Antibody Fv variants against a Pectobacterium cell wall-binding protein

The target was a cell wall-binding protein from Pectobacterium.

Target sequence: MKKHSLLAIIISSSFFLAGCSDEPSEKDIYNAFNDAIEDSRNASGLTGYNPEFLNNMLKSIKKINCSEQQGKNYKCNIEIVIENKKVEREVNLTKTDKGWRIPDRIF

Starting Fv, with heavy chain (HC) and light chain (LC) each numbered sequentially: VH: QVQLVQSGAEVKKPGASVKVSCKASGYTDRLDYIHWVRQAPGQGLEWMGRIIPDVDLSKYAPRLQDRVTMTRDTSTSTVYMELSSLRSEDTAVYYCARLGGRITDYWGQGTTVTVSS VL: DVVMTQSPLSLPVTLGQPASISCKSSQSLVDDKGYTYLNWFQQRPGQSPRRLIYEASKRASGVPDRFSGSGSGTDFTLKISRVEAEDVGVYYCMQEFKSPFTFGQGTRLEIK

Folding the sequences together gives this model.
């Protein structure tokens, strides 16, 4: 008698759907933000930002969802903490040879 | 080019409030900061606080936090600094400045606030 | 609050001679990635402040190379290799490491 084991295999197919989406993970979004901060530091300096603010914001990033746009572009909704307040924000992410990047200037 | 244009000089009595505006042109809609810095006559610079207009979030210098409020109007690309319960020690030039995330800082021209008698 | 202490507070200099301004912070301004949150500003008479140096030693855009910054940790120096007439004004160090952001008292540079 075949049982819920076949349904468990079908649930494993749901795991493939996550991989097939090829969307940014929460870690990818974190890395893209961190890279944007570092790019800003290297290009324009650290004006107006302090390490406690930057670290708290980065550590607070939570992925809500992402939706595919065109090609390698995704639009992701995230939750972040800014000045002790949770805010939801939409960010664009683009897959490049060097990983996920935020193409828009955020700082 | 970003340009910050502030409202004109104000004369106030002790106990009143003042609201200084700072209008940005060329401003982008991001996590940029607008800072407020004041300078009493013959004195140095004092950081008053900052606002992130995109998210309408502010952080104030603790010495002023009970009397200062920073707000924004995104439709006009304008931020405001309001200081209440004015004292003679609040006589100063008040500057807005965009100091975050960019290669070039932008400063407003300053607004003189005089608190007298 | 982080206290920023400048010296000297008054600096008369002969045109074409070097000038040096010291700034000391009450705590380290360096984060765990090695970034130093120390800035130098210039305020010419009757003008808004202008950033000269960021990250202790990097010149802002459009700042002449006669201006240089050095130091790390708690001790910082602004140098002008050859003072020009346009350099008259007040110079401030500023920390952006910890809120509230704080300035030094200012150093008034004058041509003697």

All structures were modelled, and every effect came from comparing predictions rather than from measurement.

Step 1. With HC Ile52→Tyr and LC Asp31→Leu, the Fv was predicted to bind far worse than the starting baseline. LC Asp31 had formed a salt bridge with target Arg41, which leucine cannot do, while HC Ile52 had only grazed target Ile82 and Glu83. The variant could not be placed reliably, leaving the cause uncertain.

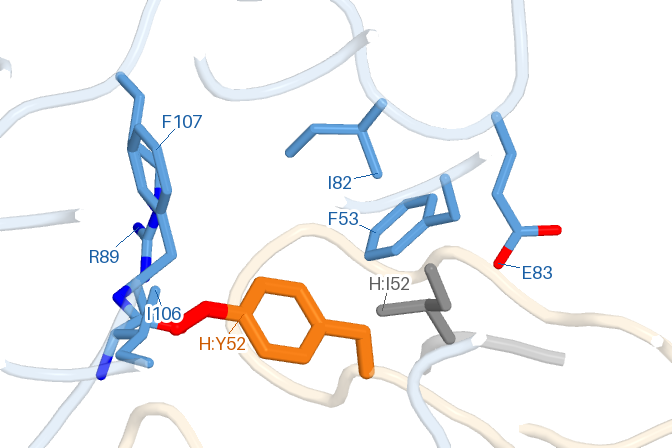
HC Ile52→Tyr near target Ile82 and Glu83, with the old side chain gray, the new one orange and target residues blue. These views use one predicted model apiece and draw its polar contacts as dashes; the text goes by what most predictions agree on, which may be fewer bonds.

Step 2. LC Tyr35→Thr and LC Tyr54→Trp were expected to give a weaker binder. LC Tyr35 had hydrogen-bonded to target Glu38 and rested against Glu38 and Arg41, while framework LC Tyr54 had covered target Ser44 and Gly45. No dependable pose emerged, but threonine may have been too short or tryptophan too bulky.

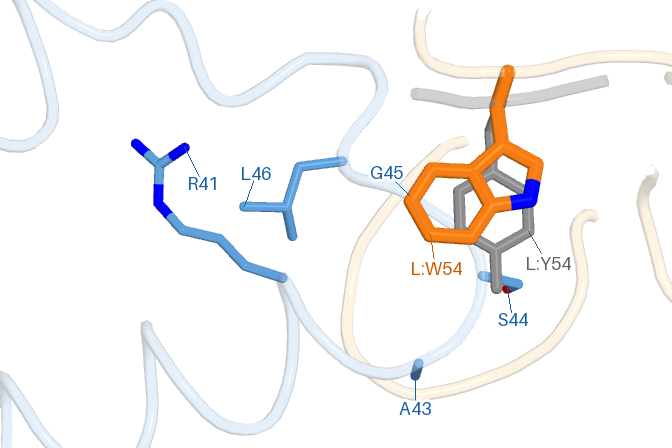
LC Tyr54→Trp beside target Ser44 and Gly45.

Step 3. LC Tyr35→Lys alone was predicted to bind worse. Its new contacts were unresolved, but the result suggested that a positive charge near target Glu38 was not enough to replace tyrosine's hydrogen bond and flat packing surface.

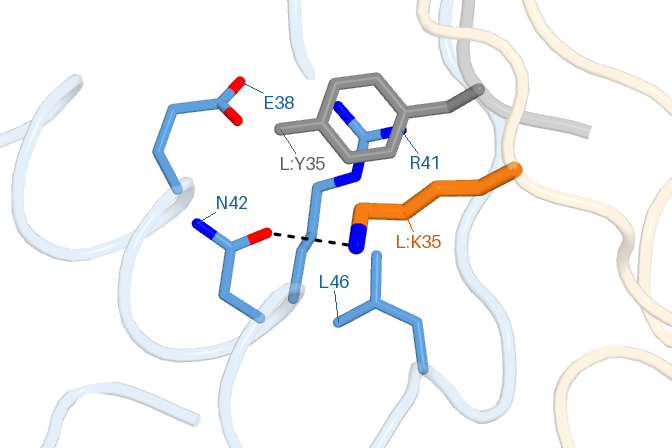
LC Tyr35→Lys near target Glu38 and Arg41.

Step 4. Combining HC Val55→Gln with HC Leu57→Trp weakened predicted binding. In CDR-H2, valine had lain against target Arg89, and leucine against target Ile82 and Lys85. Larger side chains may have crowded this surface, although the modelled complex was too uncertain to tell.

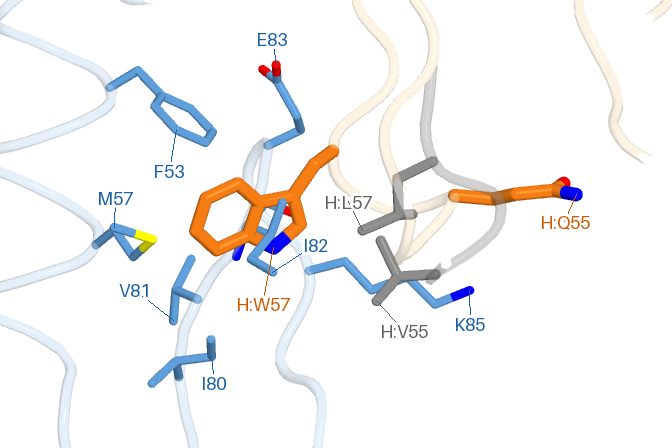
HC Val55→Gln and Leu57→Trp, overlaid on the baseline pose, near target Ile82, Glu83 and Lys85.

Step 5. The variant with HC Asp29→Gly and HC Leu57→Val was predicted to bind far better and became the baseline. HC Asp29 had lacked a steady contact, whereas glycine brushed target Arg105 and Ile106. Valine packed against target Glu83 and Lys85, and HC Arg50 gained a hydrogen bond to target Asn50, though LC Asp31 lost its salt bridge. These changes did not readily explain so large a gain; glycine may have relaxed CDR-H1, but neither substitution was tested alone.

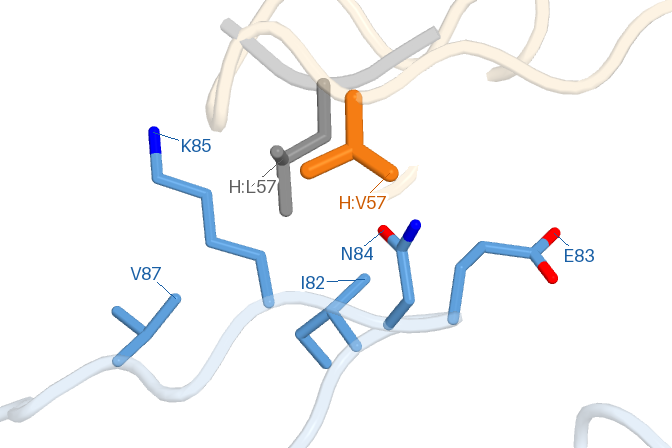
HC Leu57→Val beside target Ile82, Glu83 and Lys85.

Step 6. HC Arg50→Glu with HC Gly100→Lys left predicted binding about the same and was not kept. Glutamate gave up arginine's hydrogen bonds to target Gly48 and Asn50 and put a like charge beside its former salt-bridge partner, target Glu83. New contacts may have compensated: HC Lys100 reached target Thr47, Tyr49 and Phe107, and HC Lys59 took over the salt bridge.

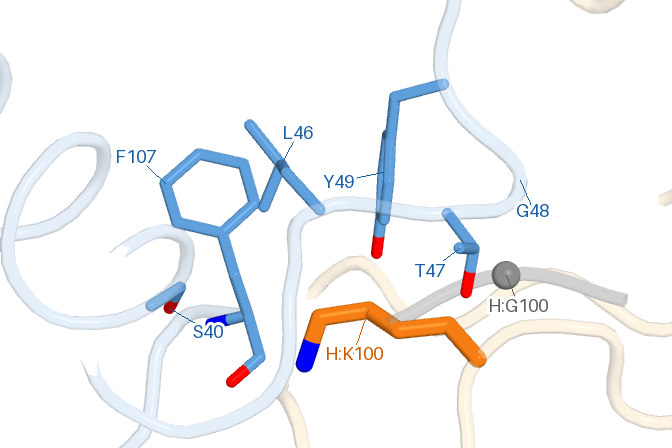
HC Gly100→Lys among target Thr47, Tyr49 and Phe107.

Step 7. HC Arg102→Phe and LC Glu96→Thr were expected to make a stronger binder, and both entered the baseline. Arginine had sat near the like-charged target Arg105; phenylalanine instead packed against target Asp39, Ala43 and Arg105 and made a backbone hydrogen bond with Phe107. LC residue 96 shifted its hydrogen bond from the backbone of target Gly48 to that of Thr47, against which it also packed. Reduced repulsion, a closer fit to this loop, or both could have helped.

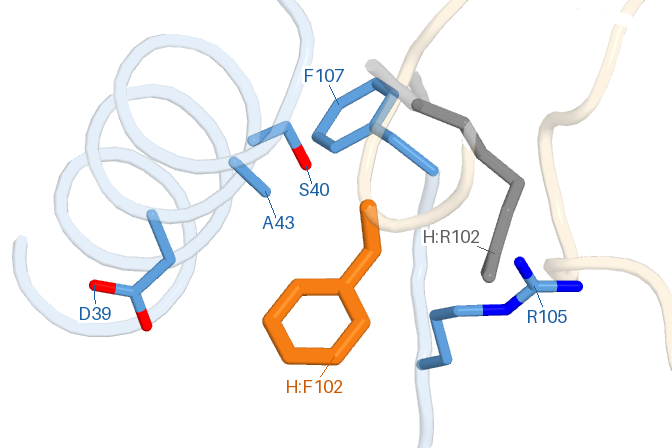
HC Arg102→Phe near target Asp39, Ala43 and Arg105, with the old binder overlaid on the new pose.

Step 8. With HC Ile52→Trp and HC Gly101→Gln, predicted binding was essentially unchanged, and the baseline stood. Tryptophan extended isoleucine's contact with target Phe53 to Tyr49, Ile82 and Phe107. Glutamine met target Tyr49 but lost glycine's backbone hydrogen bonds to Ser44 and Gly45, perhaps cancelling the added packing.

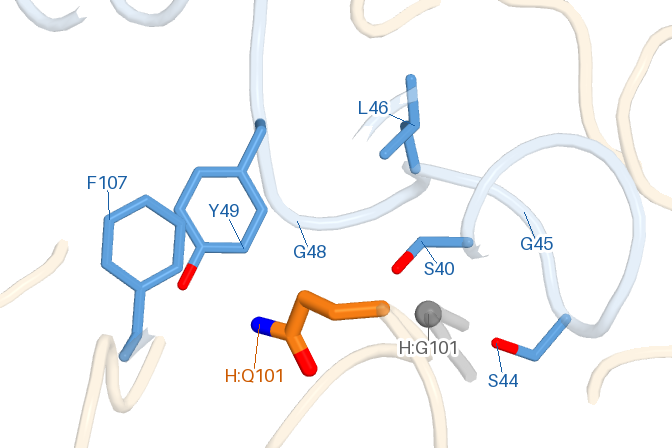
HC Gly101→Gln near target Ser44, Gly45 and Tyr49.

Step 9. HC Asp32→Gly plus HC Val57→Glu was predicted to bind far worse. The variant had no trustworthy pose, but glycine could not retain aspartate's salt bridge to target Arg105 or its hydrogen bond to Tyr49. Glutamate also introduced a possibly repulsive charge where valine had touched target Glu83.

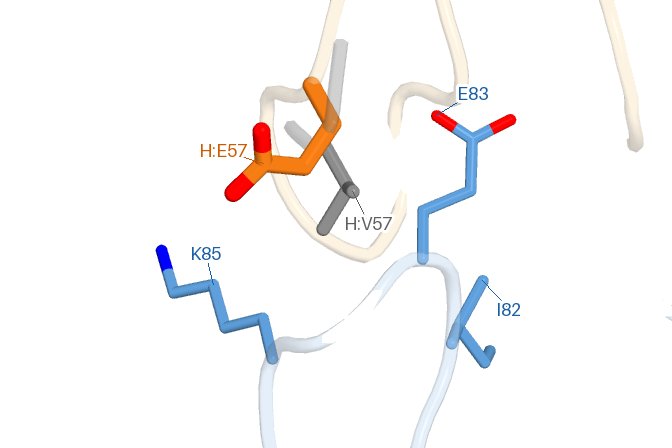
HC Val57→Glu beside target Ile82, Glu83 and Lys85.

Step 10. HC Gly101→Thr with the reversion LC Thr96→Glu was expected to be a weaker binder. HC Thr101 kept one hydrogen bond to target Ser44 but lost the backbone pairing with Ser44 and Gly45, while LC Glu96 bonded to target Gly48 again instead of Thr47. Either change could have loosened the fit to this loop.

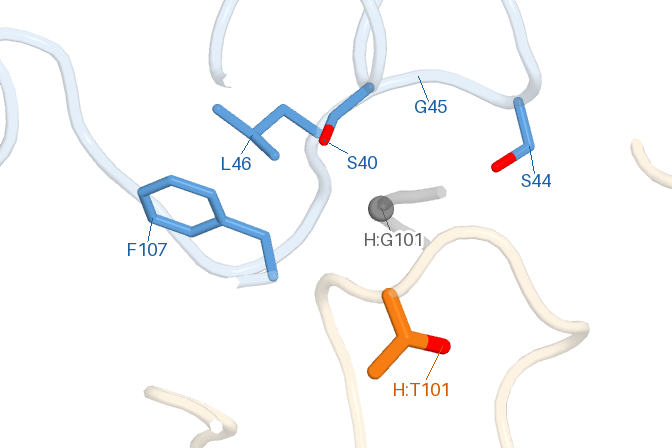
HC Gly101→Thr near target Ser44 and Gly45.

Step 11. After HC Arg50→Asn and HC Arg98→Gly, predicted binding was far weaker. Neither new residue contacted the target consistently, so the HC Arg50 bonds to target Gly48, Asn50 and Glu83 disappeared. HC Phe102 and Ile103 also lost backbone hydrogen bonds, suggesting that HC Arg98 may have supported CDR-H3 despite lying near target Arg105.

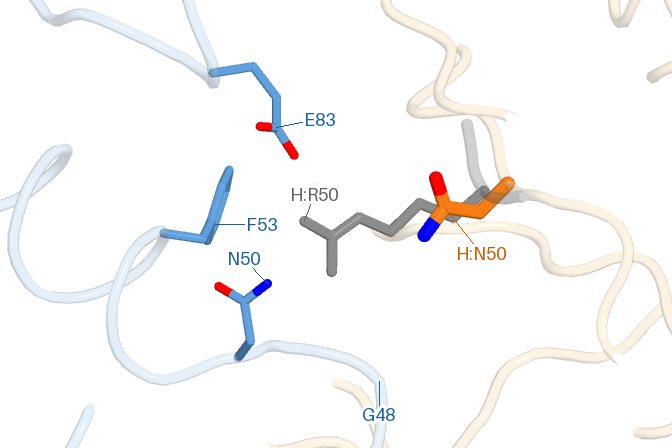
HC Arg50→Asn among target Gly48, Asn50 and Glu83.

Step 12. LC Asp32→Asn was predicted to bind about as well as the baseline and was not retained. Both residues only skimmed target Asn55, consistent with a peripheral position where charge mattered little.

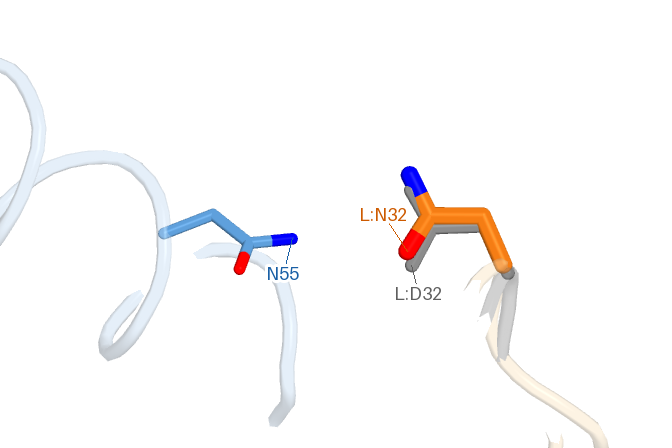
LC Asp32→Asn beside target Asn55.

Step 13. Together, HC Asp32→Tyr and HC Ile103→Leu were expected to weaken binding. Tyrosine traded aspartate's bonds with target Tyr49 and Arg105 for glancing contacts. Leucine still lay against target Arg105 but lost the backbone hydrogen bond to Ser44. As in step 9, losing the aspartate was a plausible but unisolated cause.

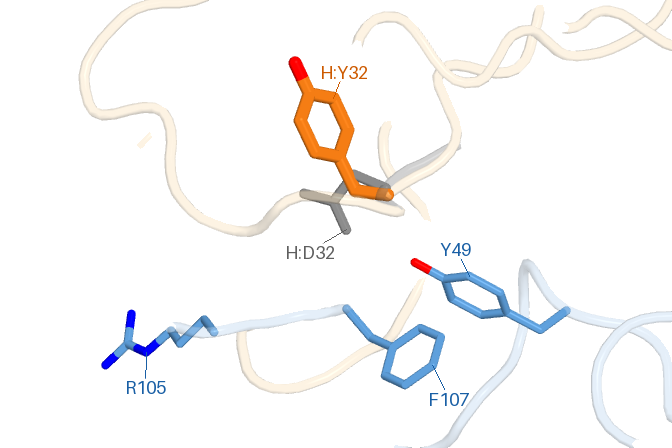
HC Asp32→Tyr near target Tyr49 and Arg105.

Step 14. HC Phe102→Arg with LC Tyr35→Arg made little difference to predicted binding, so neither was adopted. HC Arg102 preserved phenylalanine's contacts with target Asp39, Arg105 and Phe107. LC Arg35 formed a salt bridge to target Glu38 and packed against Arg41 despite their like charges. Its flat guanidinium group may have mimicked tyrosine better than lysine did.

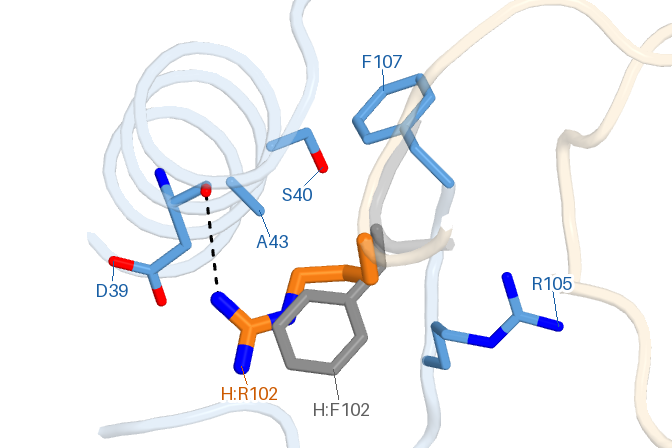
HC Phe102→Arg among target Asp39, Arg105 and Phe107.

Step 15. HC Tyr27→Met was predicted to bind better and joined the baseline. Tyrosine had pressed against target Arg105 and hydrogen-bonded to its backbone, whereas methionine hardly reached it. The contacts did not explain the improvement.

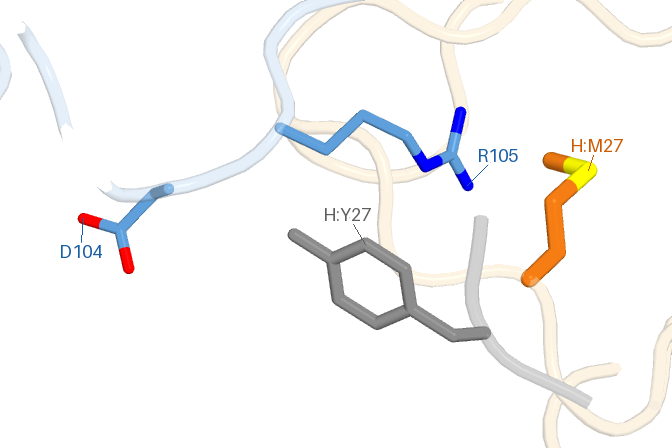
HC Tyr27→Met beside target Asp104 and Arg105.

Step 16. The Fv carrying HC Arg98→Lys and HC Gly101→Leu was expected to be a weaker binder. Lysine kept arginine's charge but not its hydrogen bond to the backbone of target Phe107. Leucine lost the backbone pairing with target Ser44 and Gly45, possibly because that close approach required glycine.

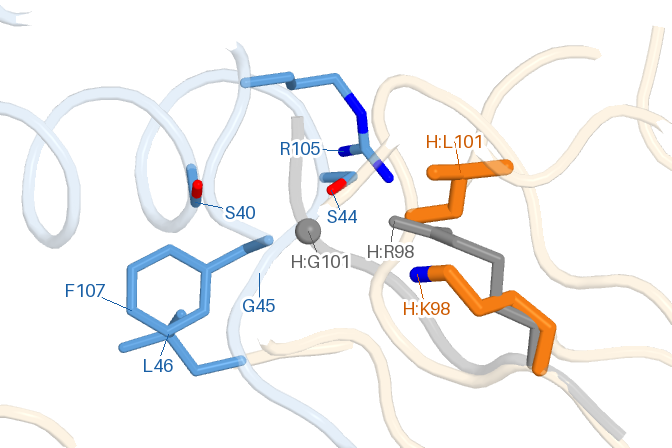
HC Arg98→Lys and Gly101→Leu near target Ser44, Gly45 and Phe107.

Step 17. With HC Ile52→Pro and LC Tyr35→Leu, the Fv was predicted to bind far worse. Its placement was unreliable, but leucine could not reproduce tyrosine's hydrogen bond to target Glu38, and proline may have distorted CDR-H2 where isoleucine had met target Phe53.

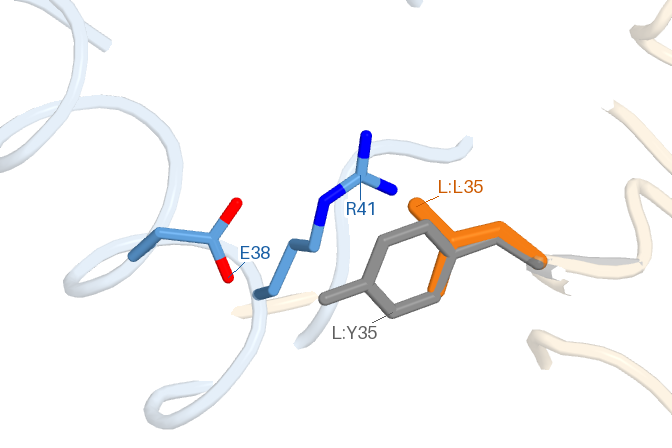
LC Tyr35→Leu, overlaid on the baseline pose, near target Glu38 and Arg41.

Step 18. HC Gly100→Asp and LC Lys33→Pro lowered the expected binding strength. Where glycine had made little contact, aspartate hydrogen-bonded to the backbone of target Thr47 and Gly48. Proline lost lysine's faint contact with target Asn55, and HC Arg30 lost hydrogen bonds to target Glu90 and Arg105 while gaining one to Phe107. Burying a charge or stiffening CDR-L1 may have outweighed the new bonds.

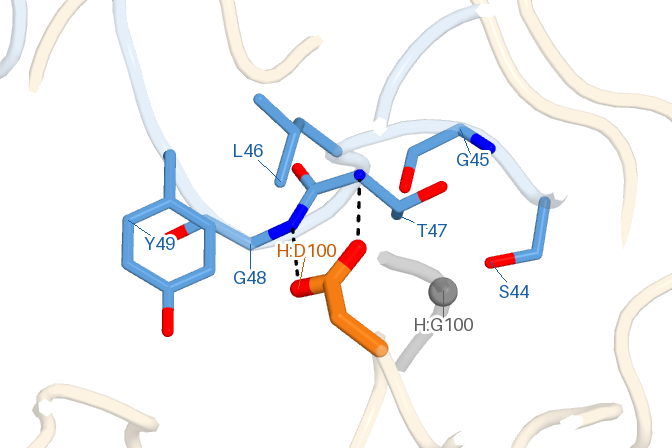
HC Gly100→Asp among target Thr47, Gly48 and Tyr49.

The best design was the baseline from step 15, which was predicted to bind far better than the start. It carried HC Tyr27→Met, Asp29→Gly, Leu57→Val and Arg102→Phe, together with LC Glu96→Thr.

Final Fv: VH: QVQLVQSGAEVKKPGASVKVSCKASGMTGRLDYIHWVRQAPGQGLEWMGRIIPDVDVSKYAPRLQDRVTMTRDTSTSTVYMELSSLRSEDTAVYYCARLGGFITDYWGQGTTVTVSS VL: DVVMTQSPLSLPVTLGQPASISCKSSQSLVDDKGYTYLNWFQQRPGQSPRRLIYEASKRASGVPDRFSGSGSGTDFTLKISRVEAEDVGVYYCMQTFKSPFTFGQGTRLEIK

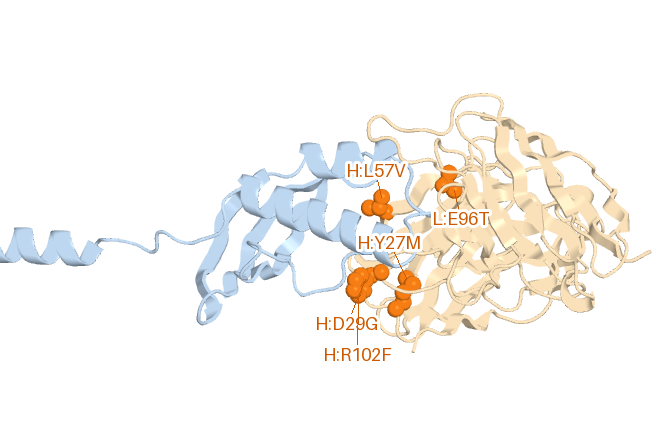
The final complex, with the target pale blue, the binder pale orange and side chains that differ from the start as orange spheres.

Overall, the predictions favored a close fit around the target loop from Ser44 to Asn50, with glycine at HC 101 for backbone pairing and a small polar threonine at LC 96. Around this loop, they favored complementary charges: HC Asp32, Arg50 and Asp54 paired with target Arg105, Glu83 and Arg89, respectively. HC Arg30, Leu31, Arg98 and Phe102 held the target's C-terminal end, with arginine also tolerated at HC 102 in one pairing. LC 35 appeared to need a flat, hydrogen-bonding side chain against target Glu38 and Arg41. The preferred design also had a compact valine at HC 57, and glycine at HC 29 and methionine at HC 27, both making little direct contact.

The predictions disfavored lysine at LC 35. With the caution that the remaining evidence came from paired substitutions, they also argued against threonine or leucine there, replacing HC Asp32 or Arg98, tryptophan or glutamate at HC 57, tyrosine or proline at HC 52, aspartate at HC 100, and threonine or leucine at HC 101.